# Side-chain swaps in a minibinder for a zinc finger protein

Our target is a zinc finger FPG/IleRS-type domain-containing protein from Gammaproteobacteria, or possibly one domain of it: MAEWWSLPATVADAIPDSDWALIAKARNAVNKVLEGKKETGIQKSLEAEVVLYADGALASALGKLKDELRFVLITSEARLAPLSEANGAEPTELEGLFLRVDRTSYDKCVRCWHHRADVGAVAEHPELCGRCVENITGAGERRLFA

We start from this 67-residue minibinder: SDEEEDDEIEEQLKFAIRVAATIIRHYLARRAARGGGQGPTEEEEAILRLAISILAYYLRQYLARRQ

Modelled complex:
């Protein structure tokens, strides 16, 4: 109950409007490419894994989202890579952004609905991805040296 | 379980609300700084549309899971 009034901190809290403008342009470009993929069997954005190839200010803006990038794009994977690695990636309407789009083959996490390679890696939670297991257990990294 | 799904849906919706709140707060500050009463610039509109789109998506998922 009280938790709805106390919004958790996120990496997005520190993102300035100039970076949000770049992120918005990138998301629009990704969505337009994904719309073209529906005839190839990728019917929903969560069925897609995307690699975004960018440099400079665009890469810096997108990188600030870290793992939250896939939640902004609503894809099961969203990886950022340098333009030098964009061999064979398709261009988008946004200059300086290239995409690789693949249909995911991973199992769906029943908690977040993203298709993740690590679903079932923790035996106690066979239908959850690693992030969701960490979120429900609350376990942080343990320091062994004092 | 249904409780674990509800927590994640709420977490996703909270993320979308936090993003939207940040974007709207920045917009209102910029609008006030220029005297108020004017609509958003093209860039501001694009950022606001992003926030609304993400929020609408996660709200829709939240409501679907609650039925």
């Amino acid at each position: 109950m009280a938790e709805w009034w106390s919004l958790p901190a996120t990496v997005a809290d520190a993102i300035p409007d100039s970076d949000w403008a770049l992120i918005a342009k990138a998301r629009n470009a990704v969505n337009k490419v994904l719309e073209g993929k529906k005839e190839t069997g990728i019917q929903k954005s969560l069925e897609a894994e995307v690699v975004l190839y960018a440099d400079g200010a665009l890469a810096s803006a997108l990188g600030k989202l870290k793992d939250e990038l896939r939640f902004v794009l609503i894809t099961s994977e969203a990886r950022l890579a340098p333009l030098s690695e964009a061999n064979g990636a398709e261009p988008t309407e946004l200059e300086g952004l290239f995409l690789r789009v693949d249909r995911t083959s991973y199992d769906k996490c029943v908690r977040c609905w993203h298709h993740r390679a690590d679903v079932g890696a923790v035996a106690e939670h066979p239908e959850l991805c690693g992030r969701c297991v960490e979120n429900i257990t609350g376990a942080g990294e343990r320091r062994l040296f004092a | 379980s249904d409780e674990e799904e509800d927590d994640e849906i709420e977490e996703q919706l909270k993320f979308a609300i936090r993003v939207a709140a940040t974007i709207i707060r920045h917009y209102l500050a910029r609008r006030a700084a220029r005297g108020g009463g004017q609509g958003p610039t093209e860039e501001e509109e694009a950022i606001l549309r992003l926030a609304i789109s993400i929020l609408a998506y996660y709200l829709r998922q939240y409501l679907a899971r609650r039925q």

Every structure and outcome here is a computed prediction, and none has been tested by experiment.

Let's walk across the site. The binder presents two helices. The first runs from the target's Arg111 and Cys112, past Trp4 and Leu7, to its acidic Asp13 and Asp17. The second comes back over the target's Trp20 and Arg27 toward Phe71 and Val72. Each variant is built on the best design so far, the current lead, and compared with it.

## 1. E8D+T22H

E8D+T22H is flagged for a large predicted loss of affinity. In the starting binder, Glu8 forms a salt bridge with target Arg111 and rests against the target's Cys112 and Cys132. Binder Thr22 only grazes target Asp13. Aspartate keeps the charge but may be too short, while histidine may crowd its neighbours. The variant cannot be placed reliably on the target, and either swap could be responsible.

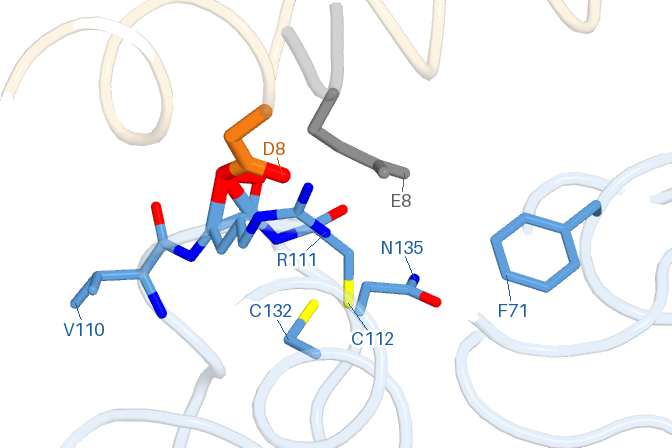
E8D, with the old side chain in gray, the new one in orange, and target residues including Arg111, Cys112 and Cys132 in blue. Dashes in these pictures mark polar contacts in a single prediction; the text goes by what most predictions agree on, which may be fewer bonds.

## 2. I17M+I23M+I47R

With I17M+I23M+I47R, modelled affinity seems far lower than the current lead's. The binder's Ile17 sits against target Leu7, its Ile23 against Trp20, and its Ile47 against Asp17, Trp20 and Ala21. No trustworthy complex emerges after the swaps. We might suspect the long, charged arginine in a snug site, but the flexible methionines could contribute too.

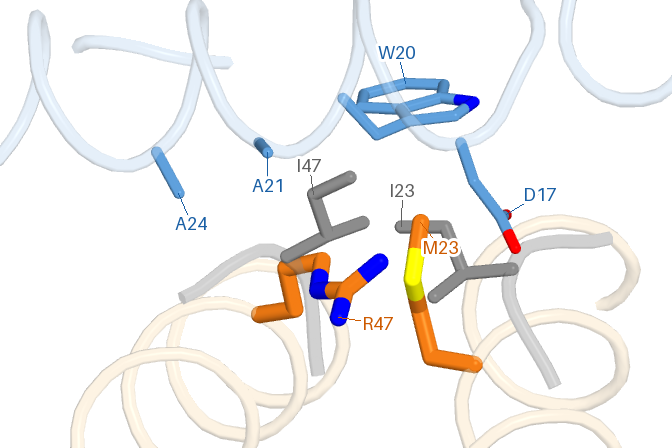
I47R and I23M beside target Asp17, Trp20, Ala21 and Ala24.

## 3. E5V+Y58L

E5V+Y58L is predicted to weaken binding sharply. Binder Glu5 lies against target Arg111, while binder Tyr58 touches target Phe71 and hydrogen-bonds to its backbone. Leucine's side chain cannot make that bond, and valine removes a negative charge beside an arginine. Either loss might explain why the binding arrangement becomes uncertain.

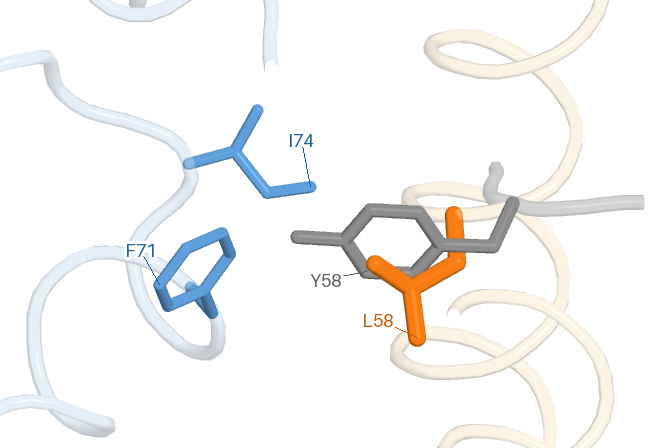
Y58L near target Phe71 and Ile74, with the variant laid onto the earlier design's pose.

## 4. L50A

Our calculations indicate that L50A disfavors complex formation. Leu50, on the binder's second helix, nestles among target Trp20, Ala24 and Arg27. We have no dependable structure for the variant, but alanine's lone methyl group probably leaves that space underfilled.

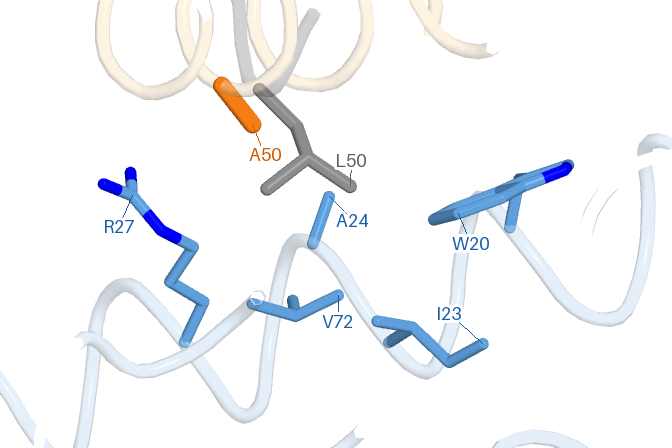
L50A among target Trp20, Ile23, Ala24, Arg27 and Val72.

## 5. E8Q+Q12I

The flag on E8Q+Q12I is a steep drop in computed affinity. Glutamine has the reach of binder Glu8 but lacks the charge for a salt bridge to target Arg111. Isoleucine, meanwhile, puts a branched side chain where binder Gln12 meets target Phe71. The binder's placement is now unresolved, and we cannot separate the two effects.

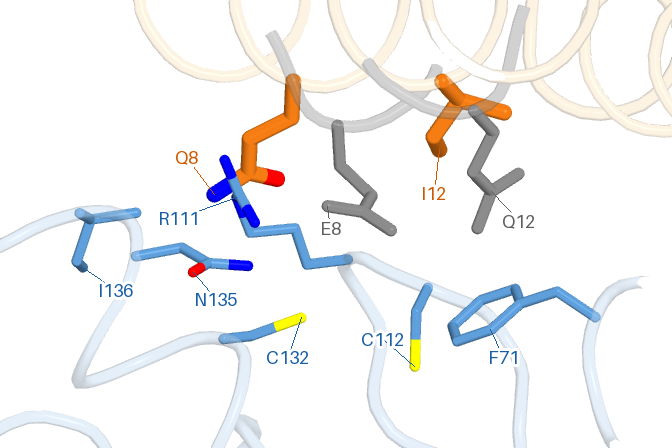
E8Q and Q12I, overlaid on the earlier design's pose, near target Phe71, Arg111, Cys112 and Cys132.

## 6. E10K+R30V

Seemingly, E10K+R30V has much lower predicted affinity than the current lead. Binder Glu10 leans on target Trp4, and binder Arg30 forms a salt bridge with target Asp17. The swaps reverse one charge and erase the other, and no convincing bound structure remains. The missing bridge is a plausible cause, though this pair cannot establish it.

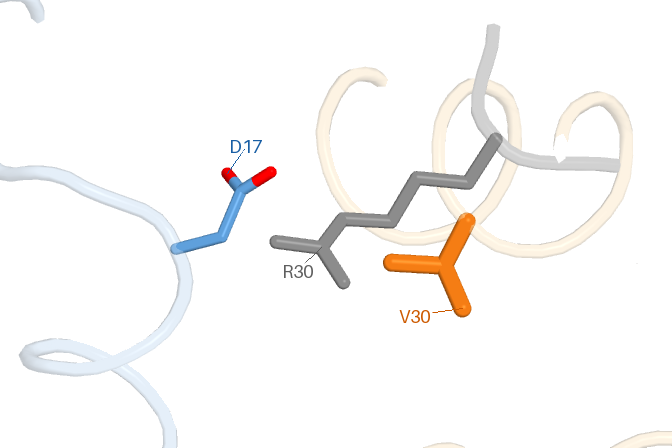
R30V opposite target Asp17.

## 7. E8W

E8W is expected to weaken binding. Here the binder's Glu8 changes alone, giving up its salt bridge to target Arg111 for a bulky, neutral ring whose position we cannot pin down. Together with the aspartate and glutamine variants, this suggests that the site prefers both glutamate's charge and its length. The starting design is still the current lead.

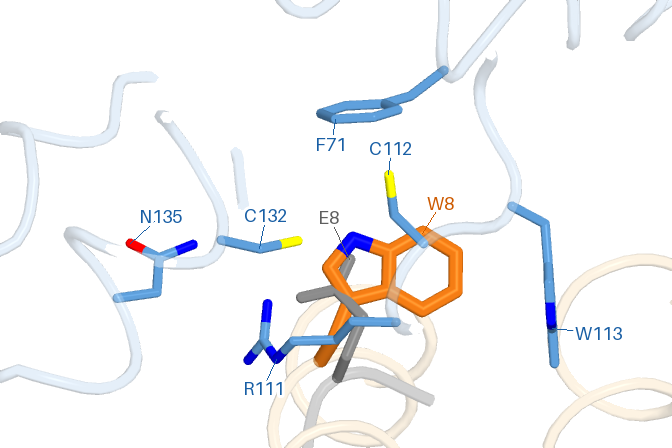
E8W amid target Arg111, Cys112, Trp113 and Cys132.

## 8. K14R+I23L+I54L

By our calculations, K14R+I23L+I54L favors complex formation, and it becomes the current lead. Binder Arg14 keeps lysine's contact with target Trp4 but loses Leu7, while binder Leu23 stays on target Trp20. Binder Leu54 holds on to target Val72 and also reaches Arg27, perhaps because leucine branches farther from the backbone than isoleucine.

Elsewhere, binder Thr22 settles against target Ala12, and the salt bridge to target Asp13 passes from the binder's Arg18 to its Arg25. All three swaps go forward, with none individually credited.

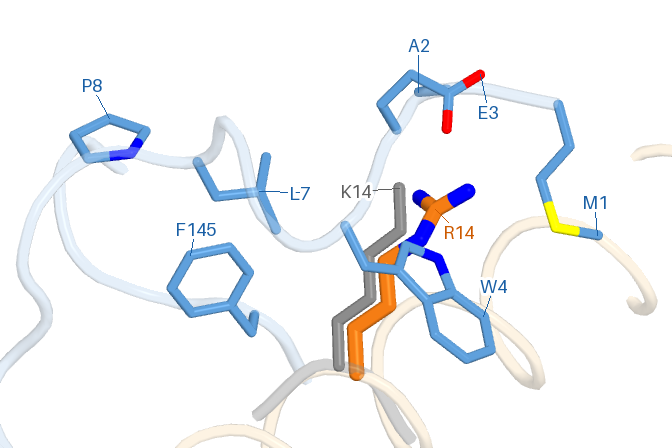
K14R beside target residues including Trp4, Leu7 and Pro8.

## 9. R30S

R30S draws a flag for a large loss of modelled affinity. Serine is short and neutral, so it cannot reproduce the salt bridge from binder Arg30 to target Asp17, and the binder no longer docks convincingly. With the swap isolated, we have better grounds to infer that this charge pair anchors the far end of the first helix.

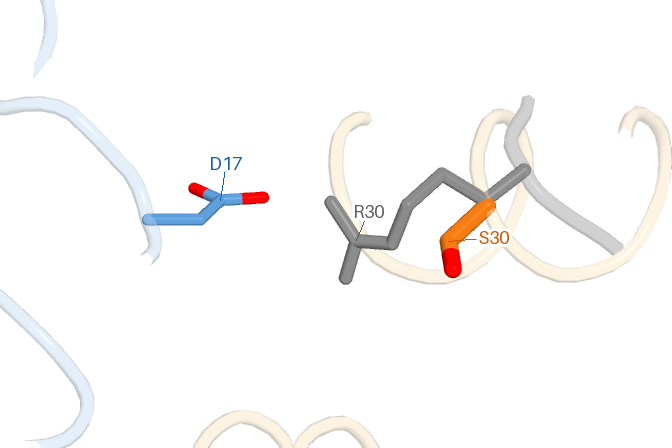
R30S and target Asp17, with the variant superimposed on the earlier design's pose.

## 10. F15H+L23I

For F15H+L23I, predicted affinity appears higher than the current lead's, so we keep both swaps. Binder Phe15 lies against target Glu68, Phe71, Val72, Phe145 and Ala146. The smaller, more polar histidine touches target Arg143 and Ala146. Binder position 23 returns to isoleucine and loses its steady contact with target Trp20.

Other binder residues adjust. Gln12 trades a hydrogen bond to the backbone of target Cys112 for one to Arg143, Val19 meets target Ala146, and Leu54 exchanges target Arg27 for Ile74. The gain may come from this wider resettling, which we cannot assign to either swap.

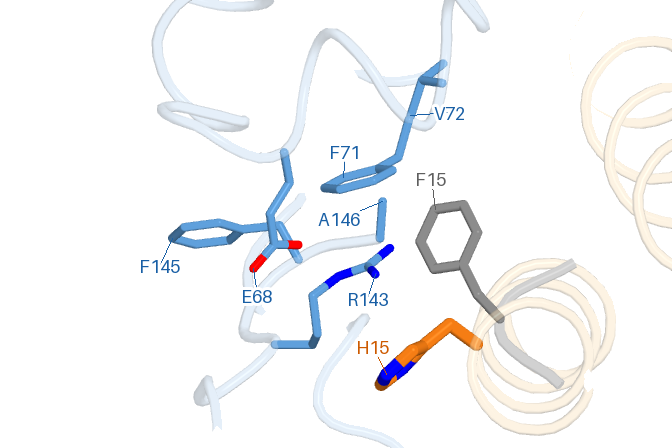
F15H with target Glu68, Phe71, Val72, Arg143, Phe145 and Ala146.

## 11. E11R

E11R is predicted to improve binding and joins the current lead. Binder Glu11 has no consistent partner, whereas arginine reaches target Asn135. It also comes close to the target's Arg111 and Arg131, where we would expect repulsion.

Binder Glu8 gains contact with target Trp113, and binder Leu13 and Arg14 with target Trp4. However, binder Glu4 leaves target Ile136, and binder Gln12 loses target Phe71 and its hydrogen bond to Arg143. Perhaps the new packing outweighs those costs, but the contacts do not fully explain the result.

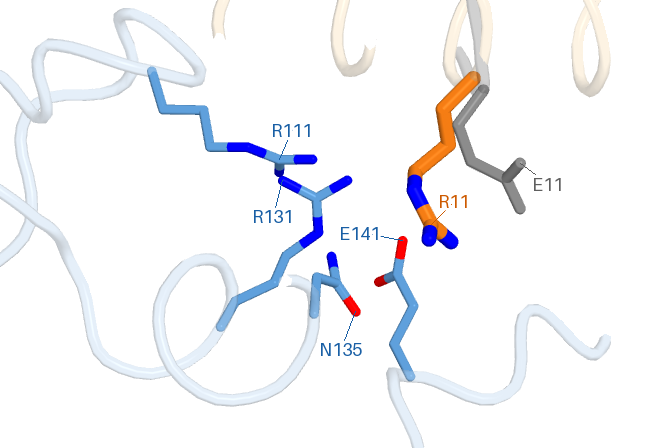
E11R near target Arg111, Arg131, Asn135 and Glu141.

## 12. S53A

Our calculations say that S53A strongly disfavors the complex. Ser53, on the binder's second helix, hydrogen-bonds to target Arg27. Alanine removes only the hydroxyl group, yet the binder's position becomes unreliable. That small polar contact probably matters a great deal.

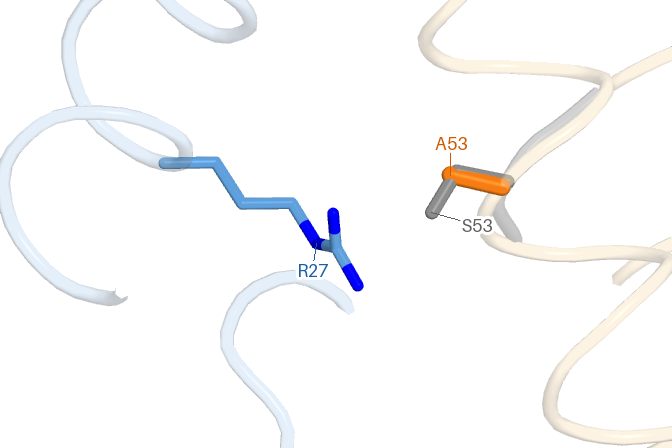
S53A next to target Arg27.

## 13. H15R+H26Q+A46P

H15R+H26Q+A46P is flagged for a severe fall in predicted affinity. The binder's His15 rests on target Arg143, its His26 hydrogen-bonds to target Asp13 and Asp17, and its Ala46 just brushes target Ala24. Arginine could repel Arg143, glutamine could disturb the hydrogen bonds, and proline could distort the second helix. Without a credible complex or separate swaps, all three remain suspects.

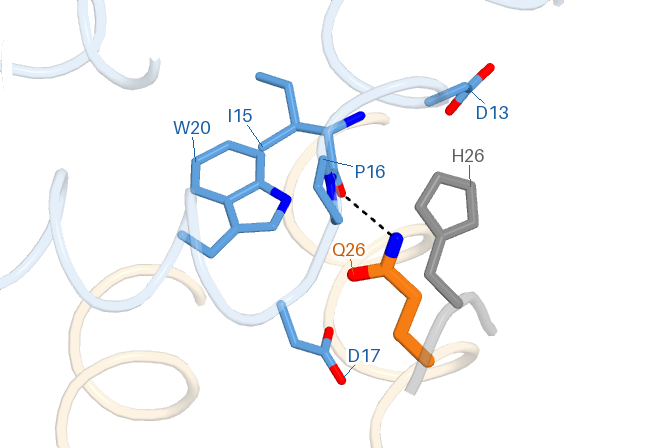
H26Q alongside target residues including Asp13, Asp17 and Trp20.

## 14. R14K

R14K seemingly lifts computed affinity above the current lead's, and we carry it forward. Binder Arg14 lies on target Trp4, while the restored lysine lies against Ser6 and Pro8. Binder His15 also gains contact with target Pro8, so lysine's slimmer tip may suit this loop better. Notice that arginine comes from a successful group of swaps, yet undoing it helps in this background.

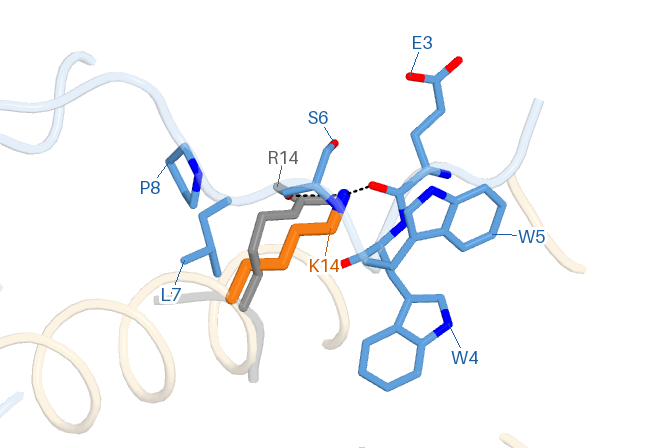
R14K along the target stretch that includes Trp4, Ser6 and Pro8.

## 15. D7A

D7A weakens predicted binding, so the aspartate stays. Binder position 7 only skims target Arg111 with either side chain, and the contacts offer no clear explanation. A longer-range attraction between the acid and that arginine is one possibility.

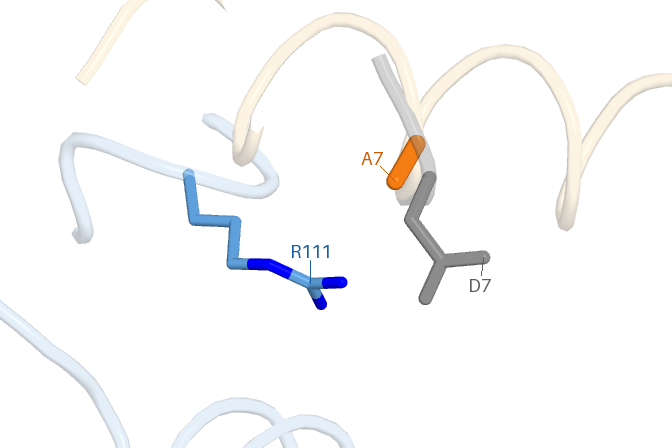
D7A near target Arg111.

## 16. I47L

Our calculations find I47L roughly neutral toward complex formation, and the current lead stands. Binder Leu47 meets target Asp17, Trp20 and Ala21, just as isoleucine does. Elsewhere, binder Ile17 gains target Trp4, binder Arg18 shifts from target Thr10 to Val11, and binder Arg30 loses its packing against Asp17. The site apparently accepts either of these similarly sized hydrophobic side chains.

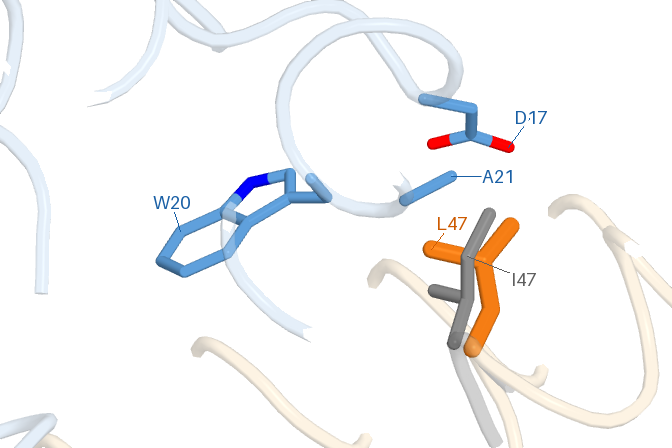
I47L against target Asp17, Trp20 and Ala21.

## What this target wants from a binder

The best design overall is variant 14: SDEEEDDEIERQLKHAIRVAATIIRHYLARRAARGGGQGPTEEEEAILRLAISLLAYYLRQYLARRQ

It differs from the start by E11R+F15H+I54L, since positions 14 and 23 are back to their original residues. Its predicted binding is far better than the start's, and its interface is modelled with confidence.

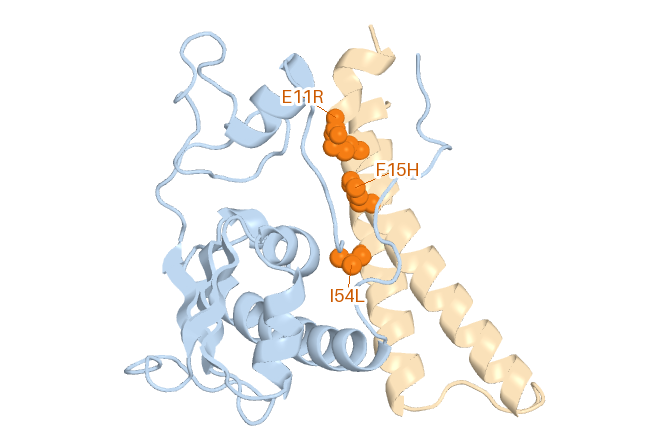
The whole final complex, with the target in pale blue, the binder in pale orange, and the side chains changed by E11R+F15H+I54L as orange spheres.

On the binder's first helix, the predictions favor complementary charges at both ends. Glu8 lies against target Arg111, Cys112 and Trp113, and now makes its salt bridge with Arg131, while binder Arg30 pairs with target Asp17. Single swaps also favor the binder's Asp7 over alanine, Arg11 over glutamate and Lys14 over arginine. Binder His15 by target Pro8 and Arg143, and binder His26 by the acidic patch, are supported only by grouped swaps.

On the second helix, the predictions favor medium-sized hydrophobic side chains over target Trp20, with isoleucine or leucine at binder position 47 and leucine at 50. They also favor binder Ser53, whose hydroxyl meets target Arg27. Binder Leu54 against target Val72, and binder Tyr58 bonded to the backbone of target Phe71, extend that face, though neither is tested alone.

What the predictions discourage is replacing the binder's Glu8, neutralizing its Arg30, trimming Leu50 or Ser53 to alanine and, less certainly, putting arginine at 47 or proline at 46. They favor a well-filled hydrophobic centre, flanked by polar side chains with the charge and reach to meet their partners.